Engineer: The target is a CENP-V/GFA domain-containing protein from Fibularhizoctonia psychrophila: MKYKPHDMKDYGGSYQYPDFPLDSGITPSDPSFVPYHGNCQCKAVTYTAYLPSLSETAVEQCNCSICTSNGYLRAYAQIPDVVFHSGEDSLATYTFNRHQRLHKFCQRCGSSILVDRTGAGMADLWMNVRMFKDVDLNGLRYKVFDGKNLL

The starting nanobody, numbered sequentially along its chain, is: QVQLVESGGGSVQAGGSLRLSCVASGDTSSINIMGWFRQAPGKEREGVAALIVSSGRTYYADSVKGRFTVSLDNAKNTVYLQMNSLKPEDTALYYCAAYARRKGSDSPYPYDVYWGQGTQVTVSA

Here is the predicted structure of the unmutated complex.
Amino acid sequence: MKYKPHDMKDYGGSYQYPDFPLDSGITPSDPSFVPYHGNCQCKAVTYTAYLPSLSETAVEQCNCSICTSNGYLRAYAQIPDVVFHSGEDSLATYTFNRHQRLHKFCQRCGSSILVDRTGAGMADLWMNVRMFKDVDLNGLRYKVFDGKNLL
Amino acid sequence: QVQLVESGGGSVQAGGSLRLSCVASGDTSSINIMGWFRQAPGKEREGVAALIVSSGRTYYADSVKGRFTVSLDNAKNTVYLQMNSLKPEDTALYYCAAYARRKGSDSPYPYDVYWGQGTQVTVSA
Repeated sequence: MKYKPHDMKDYGGSYQYPDFPLDSGITPSDPSFVPYHGNCQCKAVTYTAYLPSLSETAVEQCNCSICTSNGYLRAYAQIPDVVFHSGEDSLATYTFNRHQRLHKFCQRCGSSILVDRTGAGMADLWMNVRMFKDVDLNGLRYKVFDGKNLL
Repeated sequence: QVQLVESGGGSVQAGGSLRLSCVASGDTSSINIMGWFRQAPGKEREGVAALIVSSGRTYYADSVKGRFTVSLDNAKNTVYLQMNSLKPEDTALYYCAAYARRKGSDSPYPYDVYWGQGTQVTVSA
């Protein structure tokens, strides 16, 4: 199949998506967890993640090649505390090495959304904080994880 | 501190049923999620089912939806996993897990996780 030019229409700029709901439709597993609303660049994928406040919990910066390439800023969320409002079936999966980290990204715009660690024996998600709305990334505390040397 | 003890594992033929139990003891008041994990030989541990203690809301891996049911008896601090329509690929060591929010930690991982010793489930063709 030969590549053909697409219309220059920018799905991220011209596509209409539902506003993020004020009520996520779930009760978090802990009443102290804070809702973080997120979307991919094109807004096809929308979700809420409940986790301890990022003002109290450091965000993890892994220096491994995939996290560096994607610009990943990791926050840990538990599966029952994440709800998708739209586009969960639009998530594509990338795996490598032992294929036990399921990197989920929007198949339309390529935005890195989360890593499902269930294939690695943990029921925790790495949420990409870059996708969280209304979060000042410069105001967060970061802790470096040396993933580059764990091959 | 929390201790978890699983029971109910065993051998069964494909299509059969088993019910696993996990009794929690110690400081259980901080537990917000209880769940079941499994690990097959040569594979990583994976989540099977989870239950939110306060609401009873449940979560299941796609591979077990409609066949497995997680439930909680709060009076006995016991979580159950009812496994129906068992398949050979369900063969694994099954672990109970409990999660609690960790307070007063600067760690990026903000949960305390407690694990049981595991109970073996073997499903033969």

Where does it sit?

Analyst: Nothing here has been made or tested; structures and binding effects alike are computed. CDR1 and CDR2 lie against the target's I26, S29, Q78 and P80. CDR3 covers the target's F33, P52 and Y76 and reaches D124, while framework E44 pairs with the target's R98. Each mutant is compared with the reference, the best design so far.

Engineer: In CDR3, P108 rests on the target's A58, E60 and K143. Is P108→E an upgrade over the reference?

Analyst: No, a large predicted downgrade. The mutant has no reliable docked position. Glutamate may be repelled by the target's E60, and the loop loses proline's rigidity.

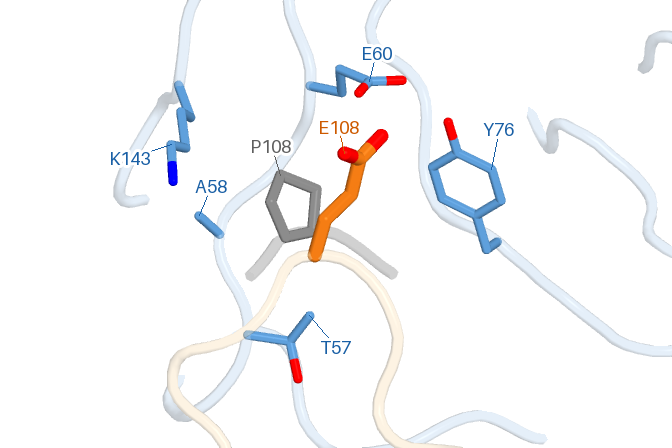
P108→E laid onto the reference pose near the target's A58, E60 and K143, with the old side chain gray, the new one orange and target residues blue. Dashes in these pictures mark polar contacts in a single prediction; some don't hold up in repeat predictions, and the text doesn't count them.

Engineer: Nearby, P110 lies against the target's P52 and T57. Is P110→L an upgrade?

Analyst: No, it is predicted to be much worse, with no trustworthy binding mode. Leucine is also nonpolar, so proline's compact shape or backbone restraint probably matters.

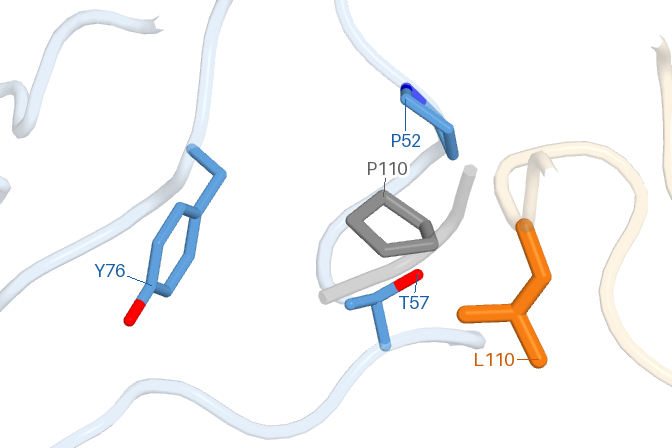
P110→L laid onto the reference pose near the target's P52, T57 and Y76.

Engineer: CDR3's Y109 touches the target's Y76 and D124, hydrogen-bonding to the latter. Is binding gained or reduced with Y109→N?

Analyst: Gained, in the prediction, and this becomes the reference. Asparagine keeps the Y76 contact and the D124 bond. The pose shifts, and the binder's R101 trades its contacts with the target's S32 and P52 for a salt bridge to D30. A shorter hydrogen-bond donor may let the loop seat better.

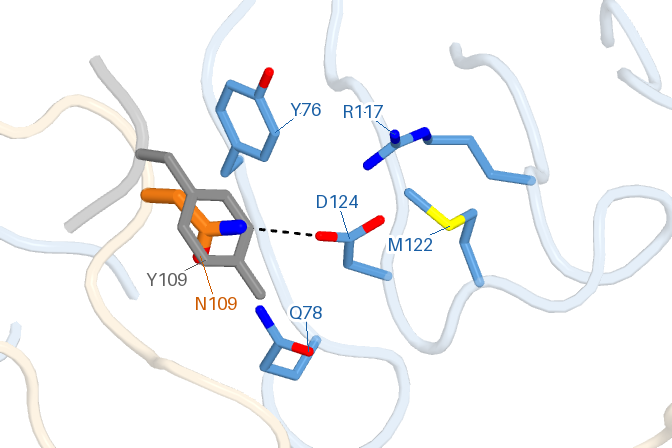
Y109→N with the target's Y76, Q78 and D124.

Engineer: Y99, in CDR3, leans on the target's Q78 and A123. Does Y99→R gain or lose affinity?

Analyst: It loses a great deal of predicted affinity. Arginine forms a salt bridge with the target's D124, but gives up tyrosine's packing, and the pose moves. The charge pair apparently cannot compensate.

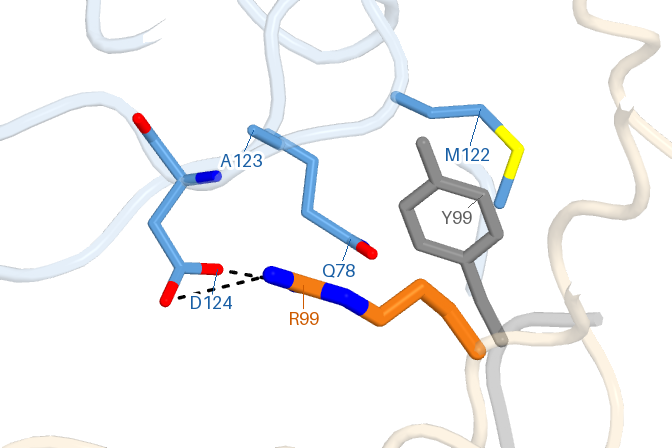
Y99→R with the target's Q78, A123 and D124.

Engineer: CDR3's Y111 now hydrogen-bonds to the target's S29 and packs against F33 and Q78. Would Y111→V be preferred?

Analyst: No, the reference is expected to bind far better. No convincing complex emerges. Valine is probably too short to fill the space, and it cannot make the S29 bond.

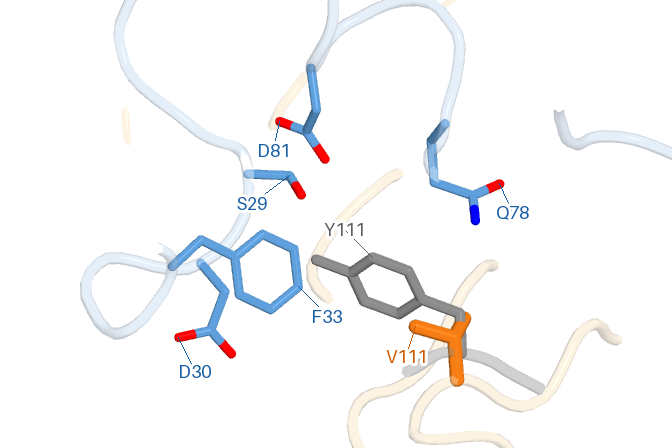
Y111→V laid onto the reference pose near the target's S29, F33 and Q78.

Engineer: Then evaluate Y111→F, at the same spot by the target's S29, F33 and Q78: better, worse or equivalent?

Analyst: A much worse binder, as modelled. The ring contacts the target's F33, Y76, A77 and Q78, but the S29 bond is gone. Since only the hydroxyl is removed, that group seems to anchor the ring.

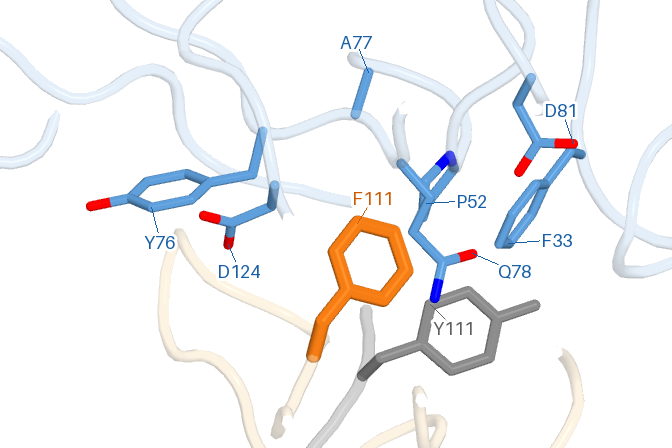
Y111→F with the target's F33, Y76, A77 and Q78.

Engineer: In CDR1, I33 sits against the target's S29 and Q78. Is I33→L an upgrade over the reference?

Analyst: No, a predicted downgrade. Leucine keeps Q78 but exchanges S29 for P80. Isoleucine's branch near the backbone may fit this surface better.

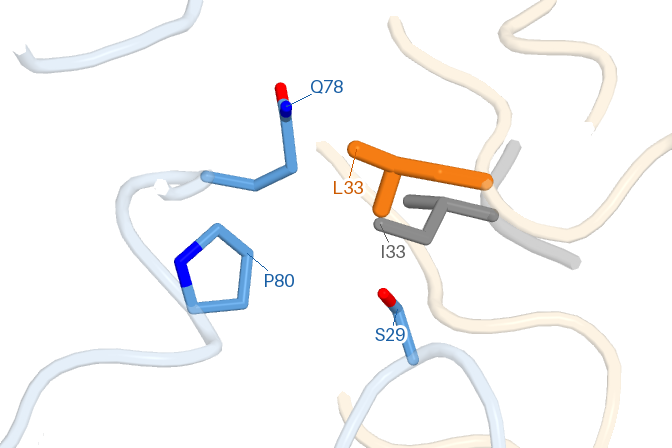
I33→L with the target's S29, Q78 and P80.

Engineer: Its neighbor N32 hydrogen-bonds to the target's D30 and the backbone of S29. Is N32→Q an upgrade?

Analyst: No, a steep downgrade in the prediction, leaving no dependable pose. The extra carbon likely carries the amide past its partners.

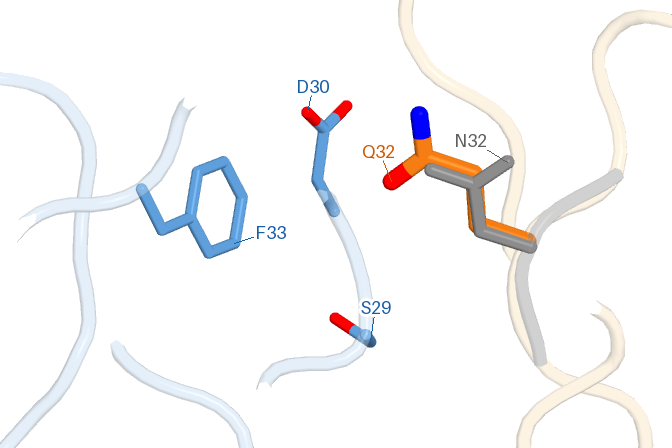
N32→Q laid onto the reference pose near the target's S29, D30 and F33.

Engineer: Back to the binder's Y99, on the target's Q78 and A123. Is binding gained or reduced with Y99→M?

Analyst: Neither; predicted binding is about unchanged, and tyrosine stays. Methionine touches the same residues, while bonds elsewhere rearrange. A flexible, uncharged chain can apparently supply the packing.

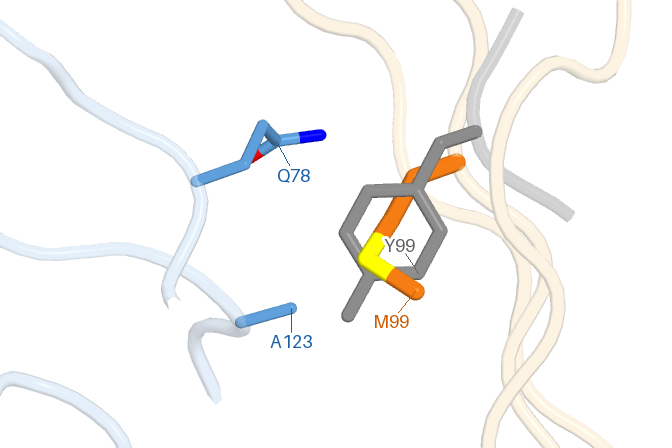
Y99→M with the target's Q78 and A123.

Engineer: The binder's P108 now rests on the target's Y76. Does P108→F gain or lose affinity?

Analyst: It loses predicted affinity, even though phenylalanine spreads across the target's A58, V59, E60, Y76 and K143. As with glutamate, losing proline's hold on the loop may outweigh anything the side chain adds.

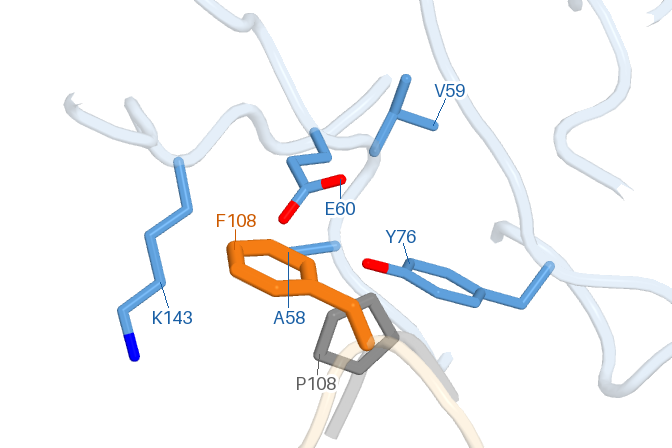
P108→F with the target's A58, V59, E60, Y76 and K143.

Engineer: The binder's N109 touches the target's Y76 and bonds to D124. Would N109→L be preferred?

Analyst: No, the prediction strongly favors the reference, and the mutant's placement is uncertain. Leucine is similar in size but cannot donate a hydrogen bond to D124, as both asparagine and tyrosine do.

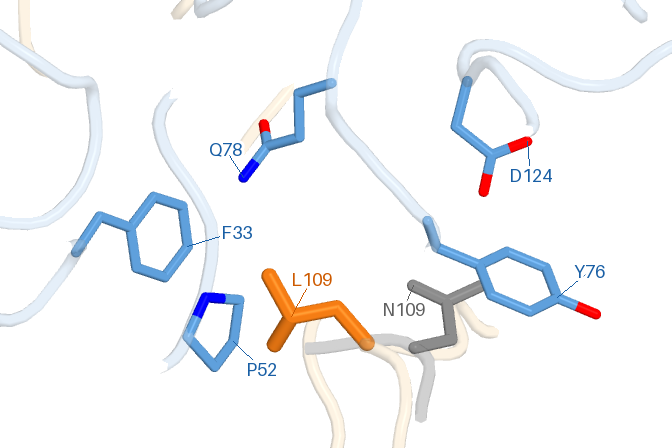
N109→L with the target's Y76, Q78 and D124.

Engineer: Evaluate Y111→I, replacing the tyrosine that meets the target's S29, F33 and Q78.

Analyst: A far worse binder by prediction, without a credible pose. Together with valine and phenylalanine, it suggests that nonpolar bulk cannot replace a ring tipped with a hydroxyl.

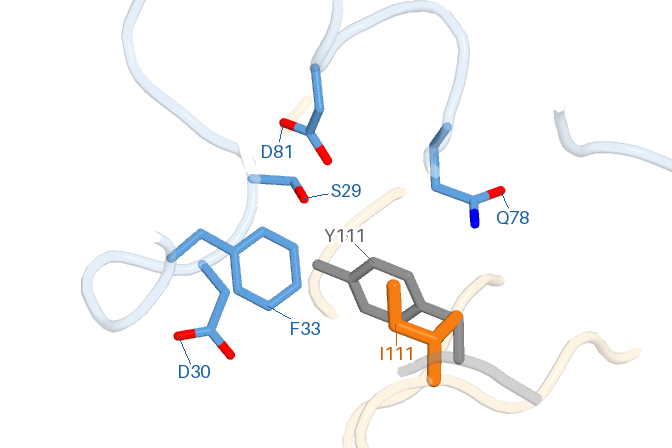
Y111→I laid onto the reference pose near the target's S29, F33 and Q78.

Engineer: CDR3's D112 makes no lasting contact with the target. Is D112→K an upgrade over the reference?

Analyst: Yes, a predicted upgrade, so it is carried forward with Y109→N. Lysine makes no lasting contact either, though the binder's R101 now also packs against the target's D30. Contacts hardly explain the gain; the charge reversal might suit the target's acidic residues or alter the loop's shape.

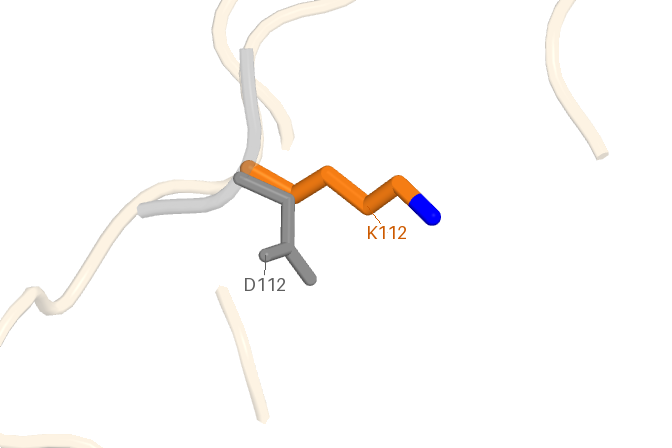
D112→K, with no target residue close enough to draw.

Engineer: In this reference, the binder's I33 still touches the target's S29 and Q78. Is I33→L an upgrade here?

Analyst: No, a large predicted downgrade. Leucine touches S29 and P80 but leaves Q78, and the binder's N32 loses its bonds to the target's D30 and S29 backbone. In both backgrounds leucine leans toward P80, suggesting that isoleucine's shape helps position CDR1.

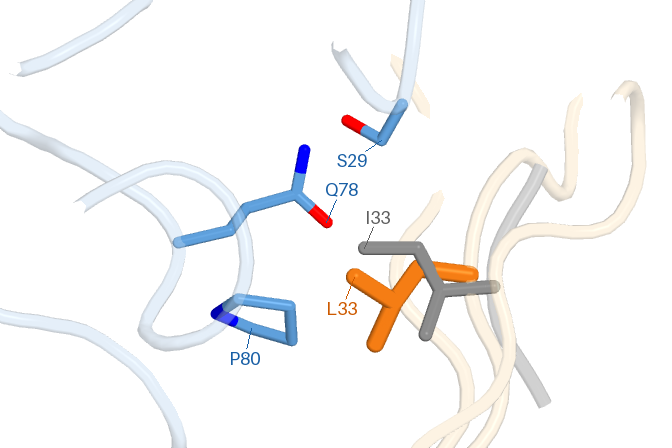
I33→L with the target's S29, Q78 and P80.

Engineer: Is binding gained or reduced with Y99→F, where the binder's tyrosine meets the target's Q78 and A123?

Analyst: Sharply reduced, in the prediction. Those contacts persist, but the pose shifts, and the binder's N32, R101 and P108 lose contacts. The missing hydroxyl cannot be the whole story, because methionine is tolerated, albeit in the earlier reference. The cause remains unclear.

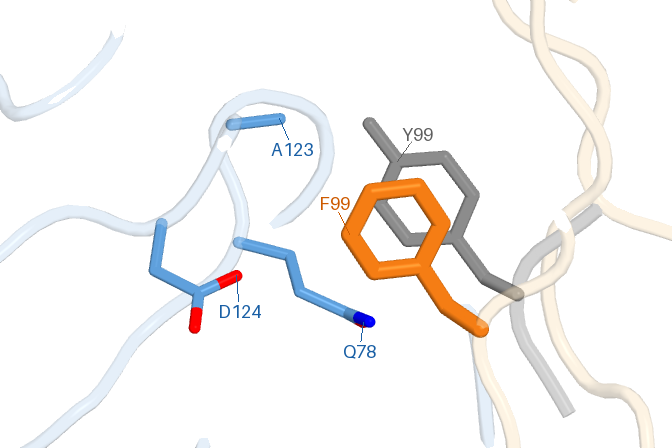
Y99→F with the target's Q78, A123 and D124.

Engineer: Does N109→I gain or lose affinity, given the binder asparagine's contact with the target's Y76 and bond to D124?

Analyst: It loses heavily in predicted affinity and finds no reliable pose. Like leucine, it probably leaves D124 facing a nonpolar group with no bond to offer.

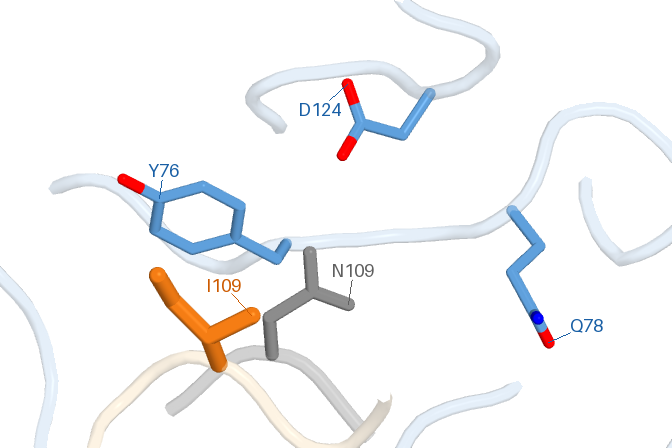
N109→I with the target's Y76, Q78 and D124.

Engineer: In CDR2, A50 only grazes the target's P80. Would A50→W be preferred?

Analyst: Yes, it is predicted to bind better and becomes the reference. Tryptophan packs against the target's I79 and P80, likely covering nonpolar surface that alanine cannot reach.

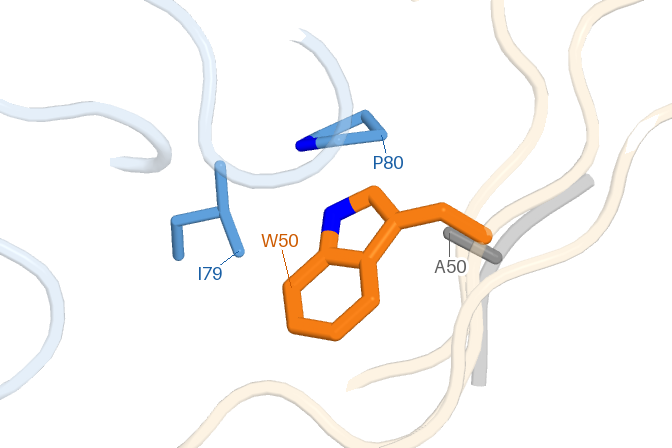
A50→W with the target's I79 and P80.

Engineer: Which design is best overall?

Analyst: A50→W/Y109→N/D112→K, which is predicted to bind far better than the start: QVQLVESGGGSVQAGGSLRLSCVASGDTSSINIMGWFRQAPGKEREGVAWLIVSSGRTYYADSVKGRFTVSLDNAKNTVYLQMNSLKPEDTALYYCAAYARRKGSDSPNPYKVYWGQGTQVTVSA

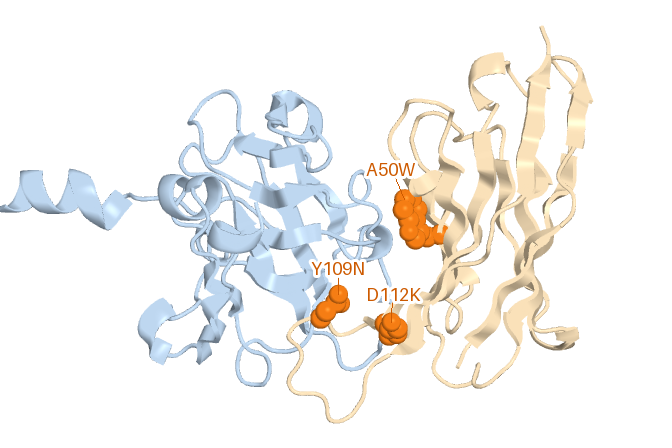
The final complex, with the target pale blue, the binder pale orange and side chains that differ from the start as orange spheres.

Engineer: So what does this target want from a binder?

Analyst: The predictions favor precisely placed hydrogen bonds: binder N32 to the target's S29 and D30, Y111 to S29, and N109 to D124. They favor prolines at binder positions 108 and 110, isoleucine at 33, and tryptophan at 50 over the target's I79 and P80. Position 99 takes tyrosine or methionine, and lysine is preferred to aspartate at 112 despite making no steady contact.

They disfavor nonpolar replacements at 109 and 111, a longer amide at 32, leucine at 33, and arginine or phenylalanine at 99. Extra contacts or a new salt bridge are no guarantee of better predicted binding when they come at the cost of the existing fit.